A binder for this site on a Roadblock/LAMTOR2 domain-containing protein from Curtobacterium has to satisfy two kinds of chemistry. The edge of a β-strand offers backbone groups that need hydrogen-bond partners, while the neighbouring helices present nonpolar side chains interspersed with charged ones. All structures here are computed, and each verdict rests on a prediction of the interface, not on a measured affinity.

Target sequence: MSDNENDDLIRATIDLARFAGASKGVFIERDGVPIGVTDIGTVGVPAFILALRAAAHATSSEALTREVSEALAQLDAEHDTAEVVHILFGSIVVLARSYLAPAYERLDAAGDDLGDATSRQWAMLRRALAEDDPTPTS

Starting binder, a 67-residue minibinder: NLKIELLGVKAEILPDDTLVLTAELEGLSFRLEIDTSFYKPTKNDIEIAILFFKFHVIFYVLYYEKN

In silico complex, binder last:
Amino acid sequence: MSDNENDDLIRATIDLARFAGASKGVFIERDGVPIGVTDIGTVGVPAFILALRAAAHATSSEALTREVSEALAQLDAEHDTAEVVHILFGSIVVLARSYLAPAYERLDAAGDDLGDATSRQWAMLRRALAEDDPTPTS
Amino acid sequence: NLKIELLGVKAEILPDDTLVLTAELEGLSFRLEIDTSFYKPTKNDIEIAILFFKFHVIFYVLYYEKN
């Protein structure tokens, strides 16, 4: 394992610990009256772990399938359905911000526009979806 | 104090190094406090926190409040 891979893992672990370990929970009110507290911290650690397992095996279809299948089975055994859904969405965020964004930056610096091409595809789809609403204000 | 507003989430770092995220959705108010005294978050760190918080707020409304 290269020094760069170890440094990235250490940095990501530190970031994850800061997010998950510092939270006291999400406080919820309705009309100024407290109605509950929900725990966001139980989502962060598993979300990061799932994202890292996927990113580490992204270039091997067999390894990726095995690692993600094993991770999902473990999540299902350890969490209820709502928690698993939260963890999956958290994993999408981590994968995008901690692994895809830095990769796109390196590709762009090397003259490869994969990140920009991906943004253009979304912009095209978003315009197509907006055309289903014929009442624009500008 | 640093203040950021993104995706309907207000983020502010208080003088005691508490990062406070707030949002309102479907008549509910949500507040998350994160202790940053051991590490000063970058703008990217705050934006990641905002995304996690926003999705948590959305999922709470979809699965626990809407019904």

At the start, the binder's fourth strand pairs with target F27 and E29, and its helix lies against target F19 and the stretch from V85 to R97. Mutations are always in the binder, and each variant is compared with the current lead, initially the starting design.

## L32E, L51E, H56F and F59Y

Binder L32 touches target S23, V26 and I40, and L51 touches target V93 and R97. H56 hydrogen-bonds to target T38 amid V26, I40 and H86, while F59 rests on target V85 and H86.

The variant is predicted to bind better and becomes the current lead. E32 hydrogen-bonds to target S23, E51 stays against V93, and Y59 meets A82 and V85. F56 trades its hydrogen bond for nonpolar contact with target T38 and adds I28, plausibly suiting this greasy patch. Binder E33 also pairs with the backbone of target K24. No single mutation can be credited.

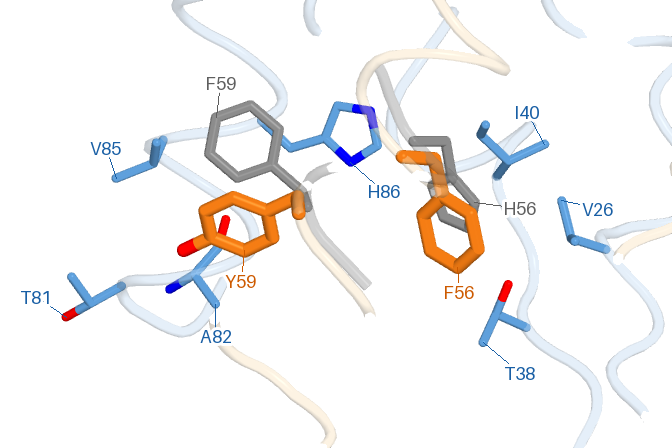
H56F and F59Y near target V26, T38, I40, A82, V85 and H86, with old side chains gray, new ones orange and target residues blue. Only one of the repeated predictions is pictured each time, with dashes for its possible hydrogen bonds; the text counts only contacts that most of the models share.

## E32T

Binder E32 hydrogen-bonds to target S23 and lies against V26. With threonine, the design is predicted to bind more weakly. T32 keeps V26 but bonds to the backbone of target G25 instead, and binder D35 loses its pairing with target A22. Threonine is probably too short to reach S23.

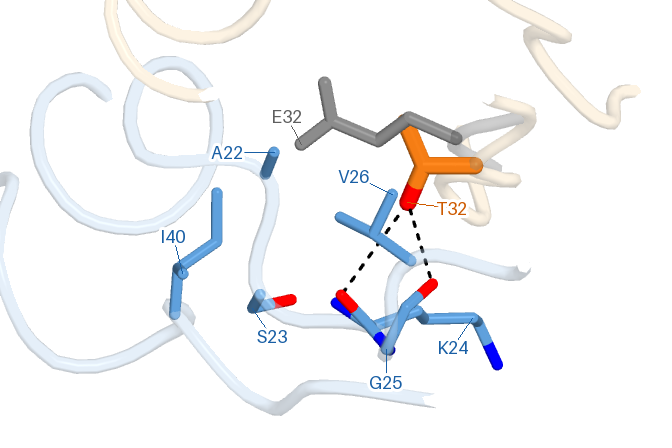
E32T beside target S23, G25 and V26.

## D35G and N67G

Binder D35 pairs with target A22 through the backbone, and N67 has no persistent target contact. The pair of mutations is predicted to be deleterious. G35 keeps the pairing and G67 remains uninvolved, so the contacts do not explain it. Glycine's flexibility may loosen the strand.

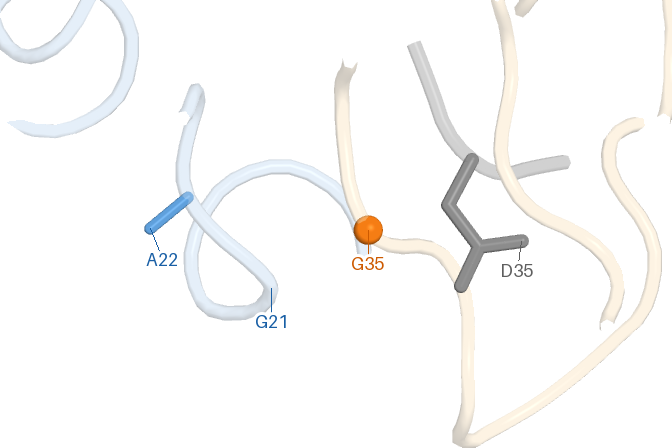
D35G next to target G21 and A22.

## E26D, R31Q, E33W and P41T

Binder R31 and E33 pair with the backbone of target F27 and K24. In the loops, E26 grazes target R30 and P41 touches target F19.

This variant is predicted to bind far worse, and no reliable bound arrangement emerges. Altering the pairing strand or losing proline's rigidity could be responsible, but the causes cannot be separated.

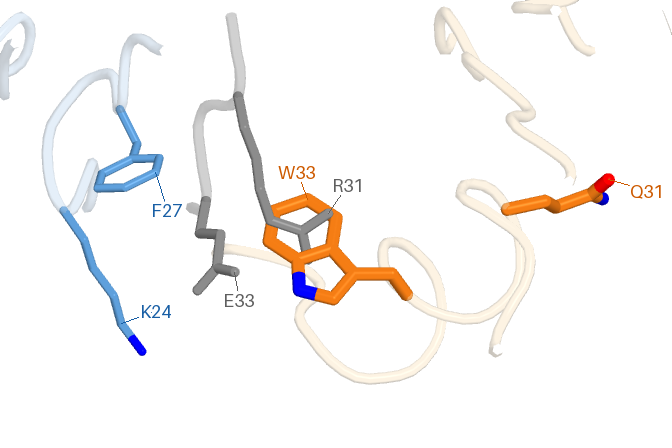
E33W and R31Q near target K24 and F27, with the variant overlaid on the earlier design's pose.

## E32F

Phenylalanine replaces binder E32, the hydrogen-bond partner of target S23. The result is predicted to bind worse. F32 covers target S23, V26 and I40, as the original leucine does, but cannot make that hydrogen bond. New contacts form along the target strand, while binder N44 loses its bond to target R97. Together with E32T, this suggests that the position benefits from both reach and a polar tip.

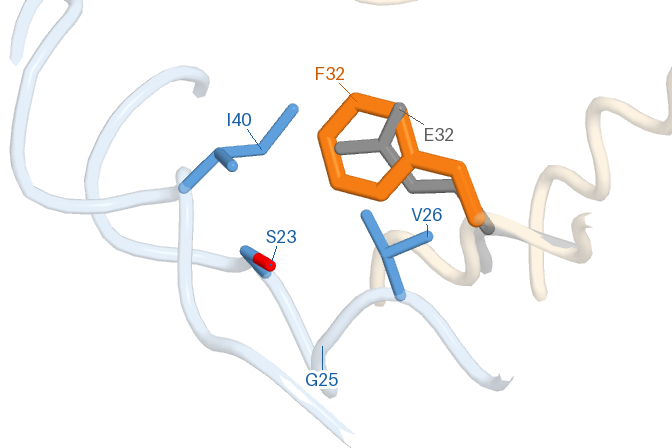
E32F among target S23, G25, V26 and I40.

## T36V and A49K

Binder T36, in a loop, and A49, in the helix, both touch target F19. The variant is predicted to bind more tightly and takes over as the current lead.

V36 keeps its contact, now with a wholly nonpolar side chain. K49 lies along target F19 and A20 and hydrogen-bonds to their backbone. Lysine may suit the carbonyls exposed at the end of that helix, though its effect is not isolated from valine's.

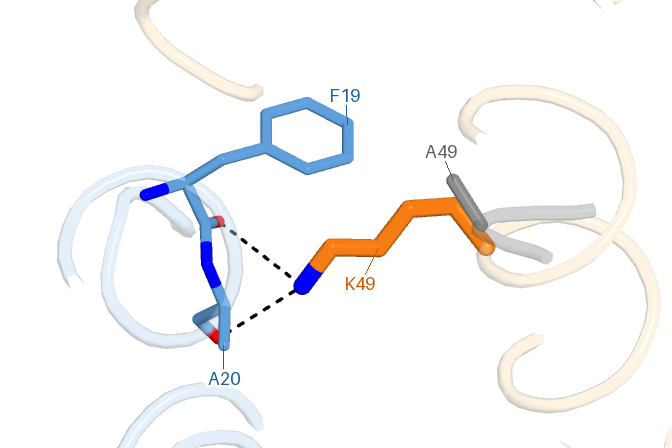
A49K beside target F19 and A20.

## F30V, E33K, D35L and F53Y

Binder F30 lies against target V26 and I28, and F53 only brushes V26. E33 and D35 pair with the backbone of target K24 and A22.

Together these mutations are predicted to be strongly deleterious, leaving the binder without a dependable placement. Valine may underfill the space at position 30, and K33 could repel target K24, but both explanations are speculative.

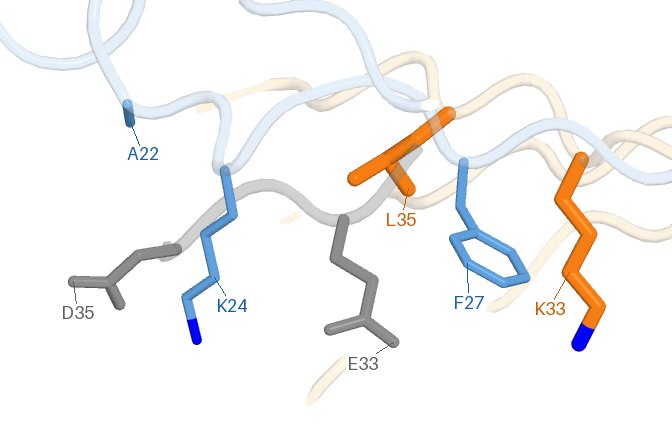
E33K and D35L near target A22, K24 and F27, with the variant superimposed on the earlier design's pose.

## K49R and Y60S

Binder K49 bonds to the backbone of target F19 and A20, and Y60 leans on target I28. The variant is predicted to bind much more weakly.

R49 still touches F19 but loses the hydrogen bonds, and S60 makes no lasting contact. Positive charge alone apparently does not preserve the lysine's interactions, although removing the tyrosine ring could matter as much.

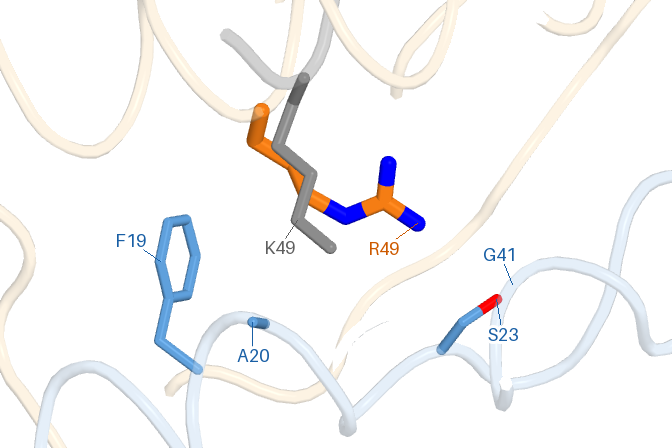
K49R near target F19, A20, S23 and G41.

## F55V

Binder F55 sits against V85, H86 and F89 on a target helix. Valine here is predicted to bind far worse. V55 touches target F89 and V93 but no longer V85 or H86, and binder E47 loses its salt bridge to target R97. This single mutation suggests that being nonpolar is not enough: the ring's size and shape probably help seat the binder helix.

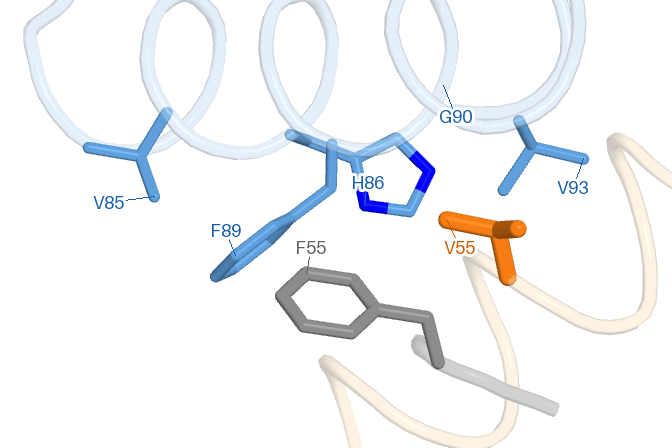
F55V facing target V85, H86, F89 and V93.

## I34E and Y64L

Binder I34 nestles against target F19, A22 and S23, whereas Y64 only skims target R30 and I35. The combination is predicted to be highly deleterious, and the model cannot place the binder with confidence. Burying a carboxylate beside F19 is a likely cost, though Y64L may contribute.

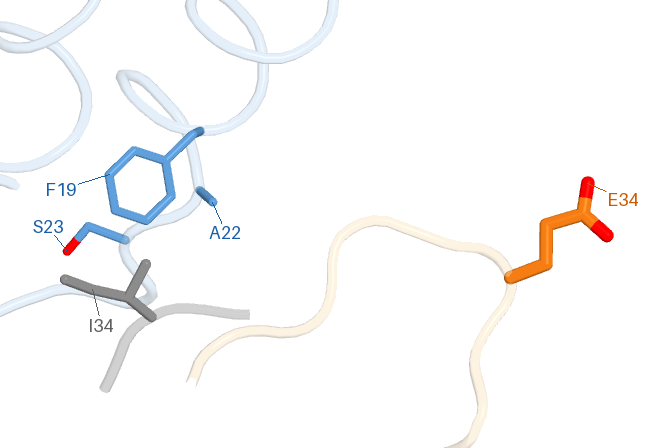
I34E near target F19, A22 and S23, with the variant laid over the earlier design's pose.

## D35L and Y60R

Binder D35 pairs with the backbone of target A22, and Y60 contacts target I28. This variant is predicted to bind much worse, with no trustworthy complex to inspect. Arginine may be a poor neighbour for I28. However, D35L also appears in an earlier variant that loses its placement, so either mutation could be the cause.

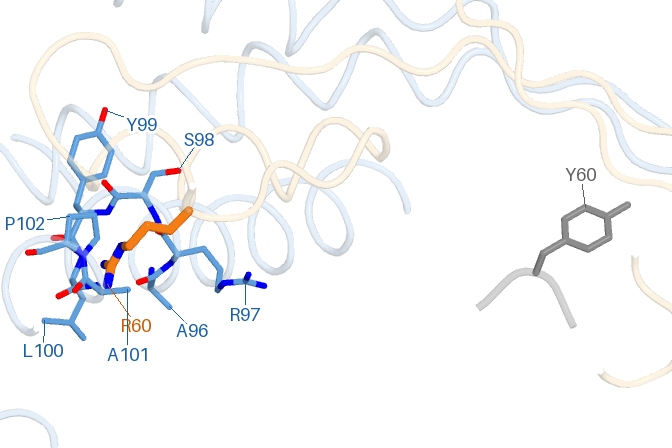
Y60R with target residues A96 to P102, the variant overlaid on the earlier design's pose.

## I58K

Binder I58, in the helix, makes no consistent contact with the target. The mutation is predicted to be beneficial, and the variant becomes the current lead. K58 makes no such contact either, although binder E47 now rests against target R97. The benefit is presumably indirect, perhaps because lysine suits an exposed helical position.

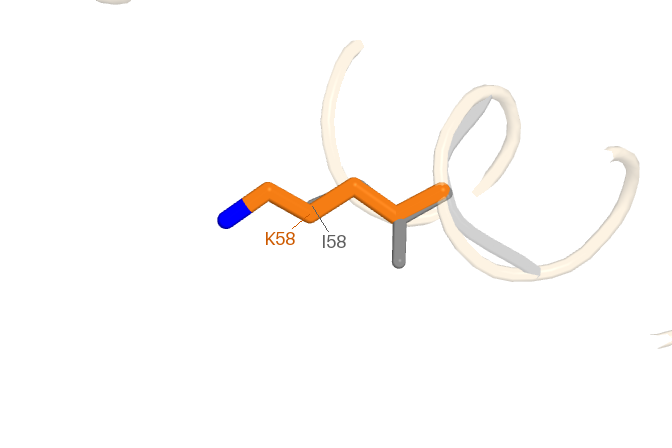
I58K, with no target residue close enough to be drawn.

## K49D and F55Y

Binder K49 touches target F19 and A20 and bonds to the A20 backbone, while F55 covers target V85, H86 and F89. The variant is predicted to bind far more weakly.

D49 forms a salt bridge with target R18 instead, Y55 moves to target V93, and binder L19, I34 and V36 all lose target F19. Aspartate cannot donate a hydrogen bond to a carbonyl, and tyrosine's hydroxyl may fit poorly, so either could displace the binder.

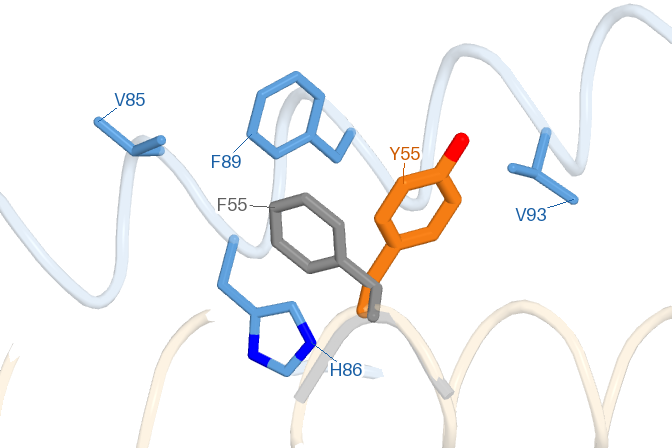
F55Y near target V85, H86, F89 and V93.

## L14K and L25F

Binder L14 and L25 lie in the second and third strands, neither in steady contact with the target. With both mutations, the design is predicted to bind better and becomes the current lead.

The new side chains also stay clear of the target, but binder G27 gains a backbone hydrogen bond with target D31. A subtle adjustment of the binder's sheet may extend the pairing, though which mutation matters is unknown.

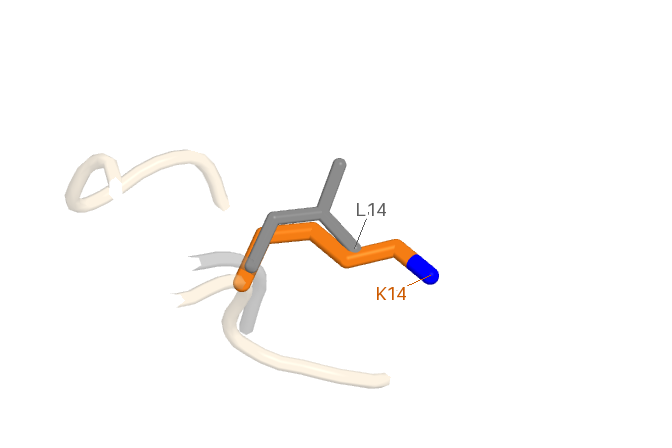
L14K, with no target residue near enough to show.

## S29I, F38K, K49Y and F55P

Binder S29 pairs with target E29, and F38 touches target D15, R18, F19 and A22. K49 bonds to the backbone of target F19 and A20, and F55 meets target V85, H86 and F89.

The set is predicted to be severely deleterious. I29 keeps its pairing, but K38 disengages, Y49 touches target L16 and F19 without the hydrogen bonds, and P55 retains only F89. Lost aromatic contact and a helix distorted by proline are both plausible causes.

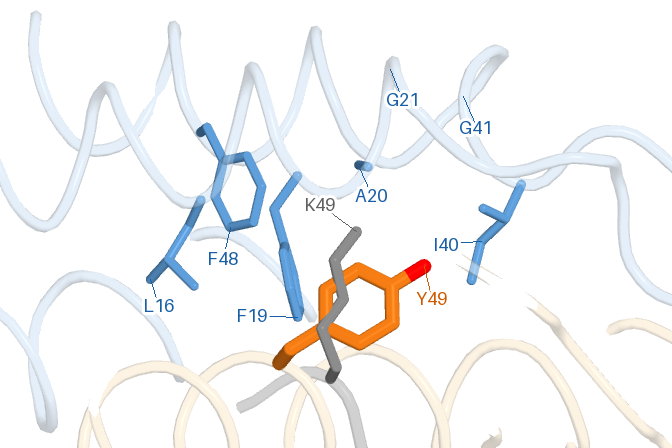
K49Y near target L16, F19 and A20.

## D45N and F52E

Binder D45 touches target F19, and F52 fits against target V43, H86 and G90. This variant is predicted to bind far worse. N45 keeps its contact, while E52 merely grazes target F89 and G90. Replacing a ring with a charge in this largely nonpolar hollow is the likelier cause, though it is not tested alone.

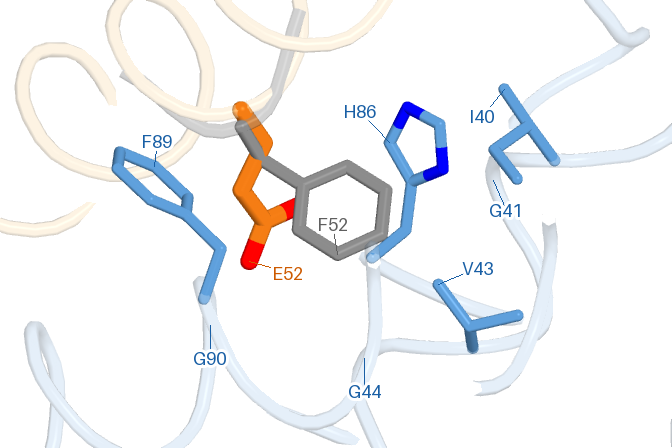
F52E among target V43, H86, F89 and G90.

## The resulting design

The best design overall carries L14K, L25F, L32E, T36V, A49K, L51E, H56F, I58K and F59Y. It is predicted to bind far better than the start, with a confidently modelled interface.

Final sequence: NLKIELLGVKAEIKPDDTLVLTAEFEGLSFREEIDVSFYKPTKNDIEIKIEFFKFFVKYYVLYYEKN

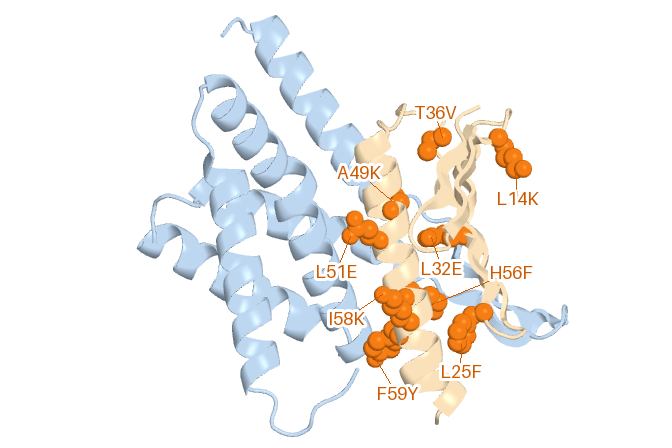
The whole final complex, with the target pale blue, the binder pale orange and side chains that differ from the start as orange spheres.

The predictions favor a binder whose residues 27 to 35 pair along the target's edge from D31 to A22, with glutamate at binder position 32 reaching target S23. Around target F19, they favor nonpolar side chains at binder positions 34, 36 and 38, plus lysine at 49 for the nearby backbone. On the binder helix, they favor phenylalanines at 52, 55 and 56 around target H86, and tyrosine at 60 against target I28. At the rim, binder E47 and E51 pair with target R97, and binder E65 with target R30.

The clearest things to avoid, since single mutations support them, are shrinking binder F55 and giving E32 a short or nonpolar replacement. Combined mutations also argue, less directly, against charges at binder positions 34 and 52 and against replacing D35, K49 or Y60.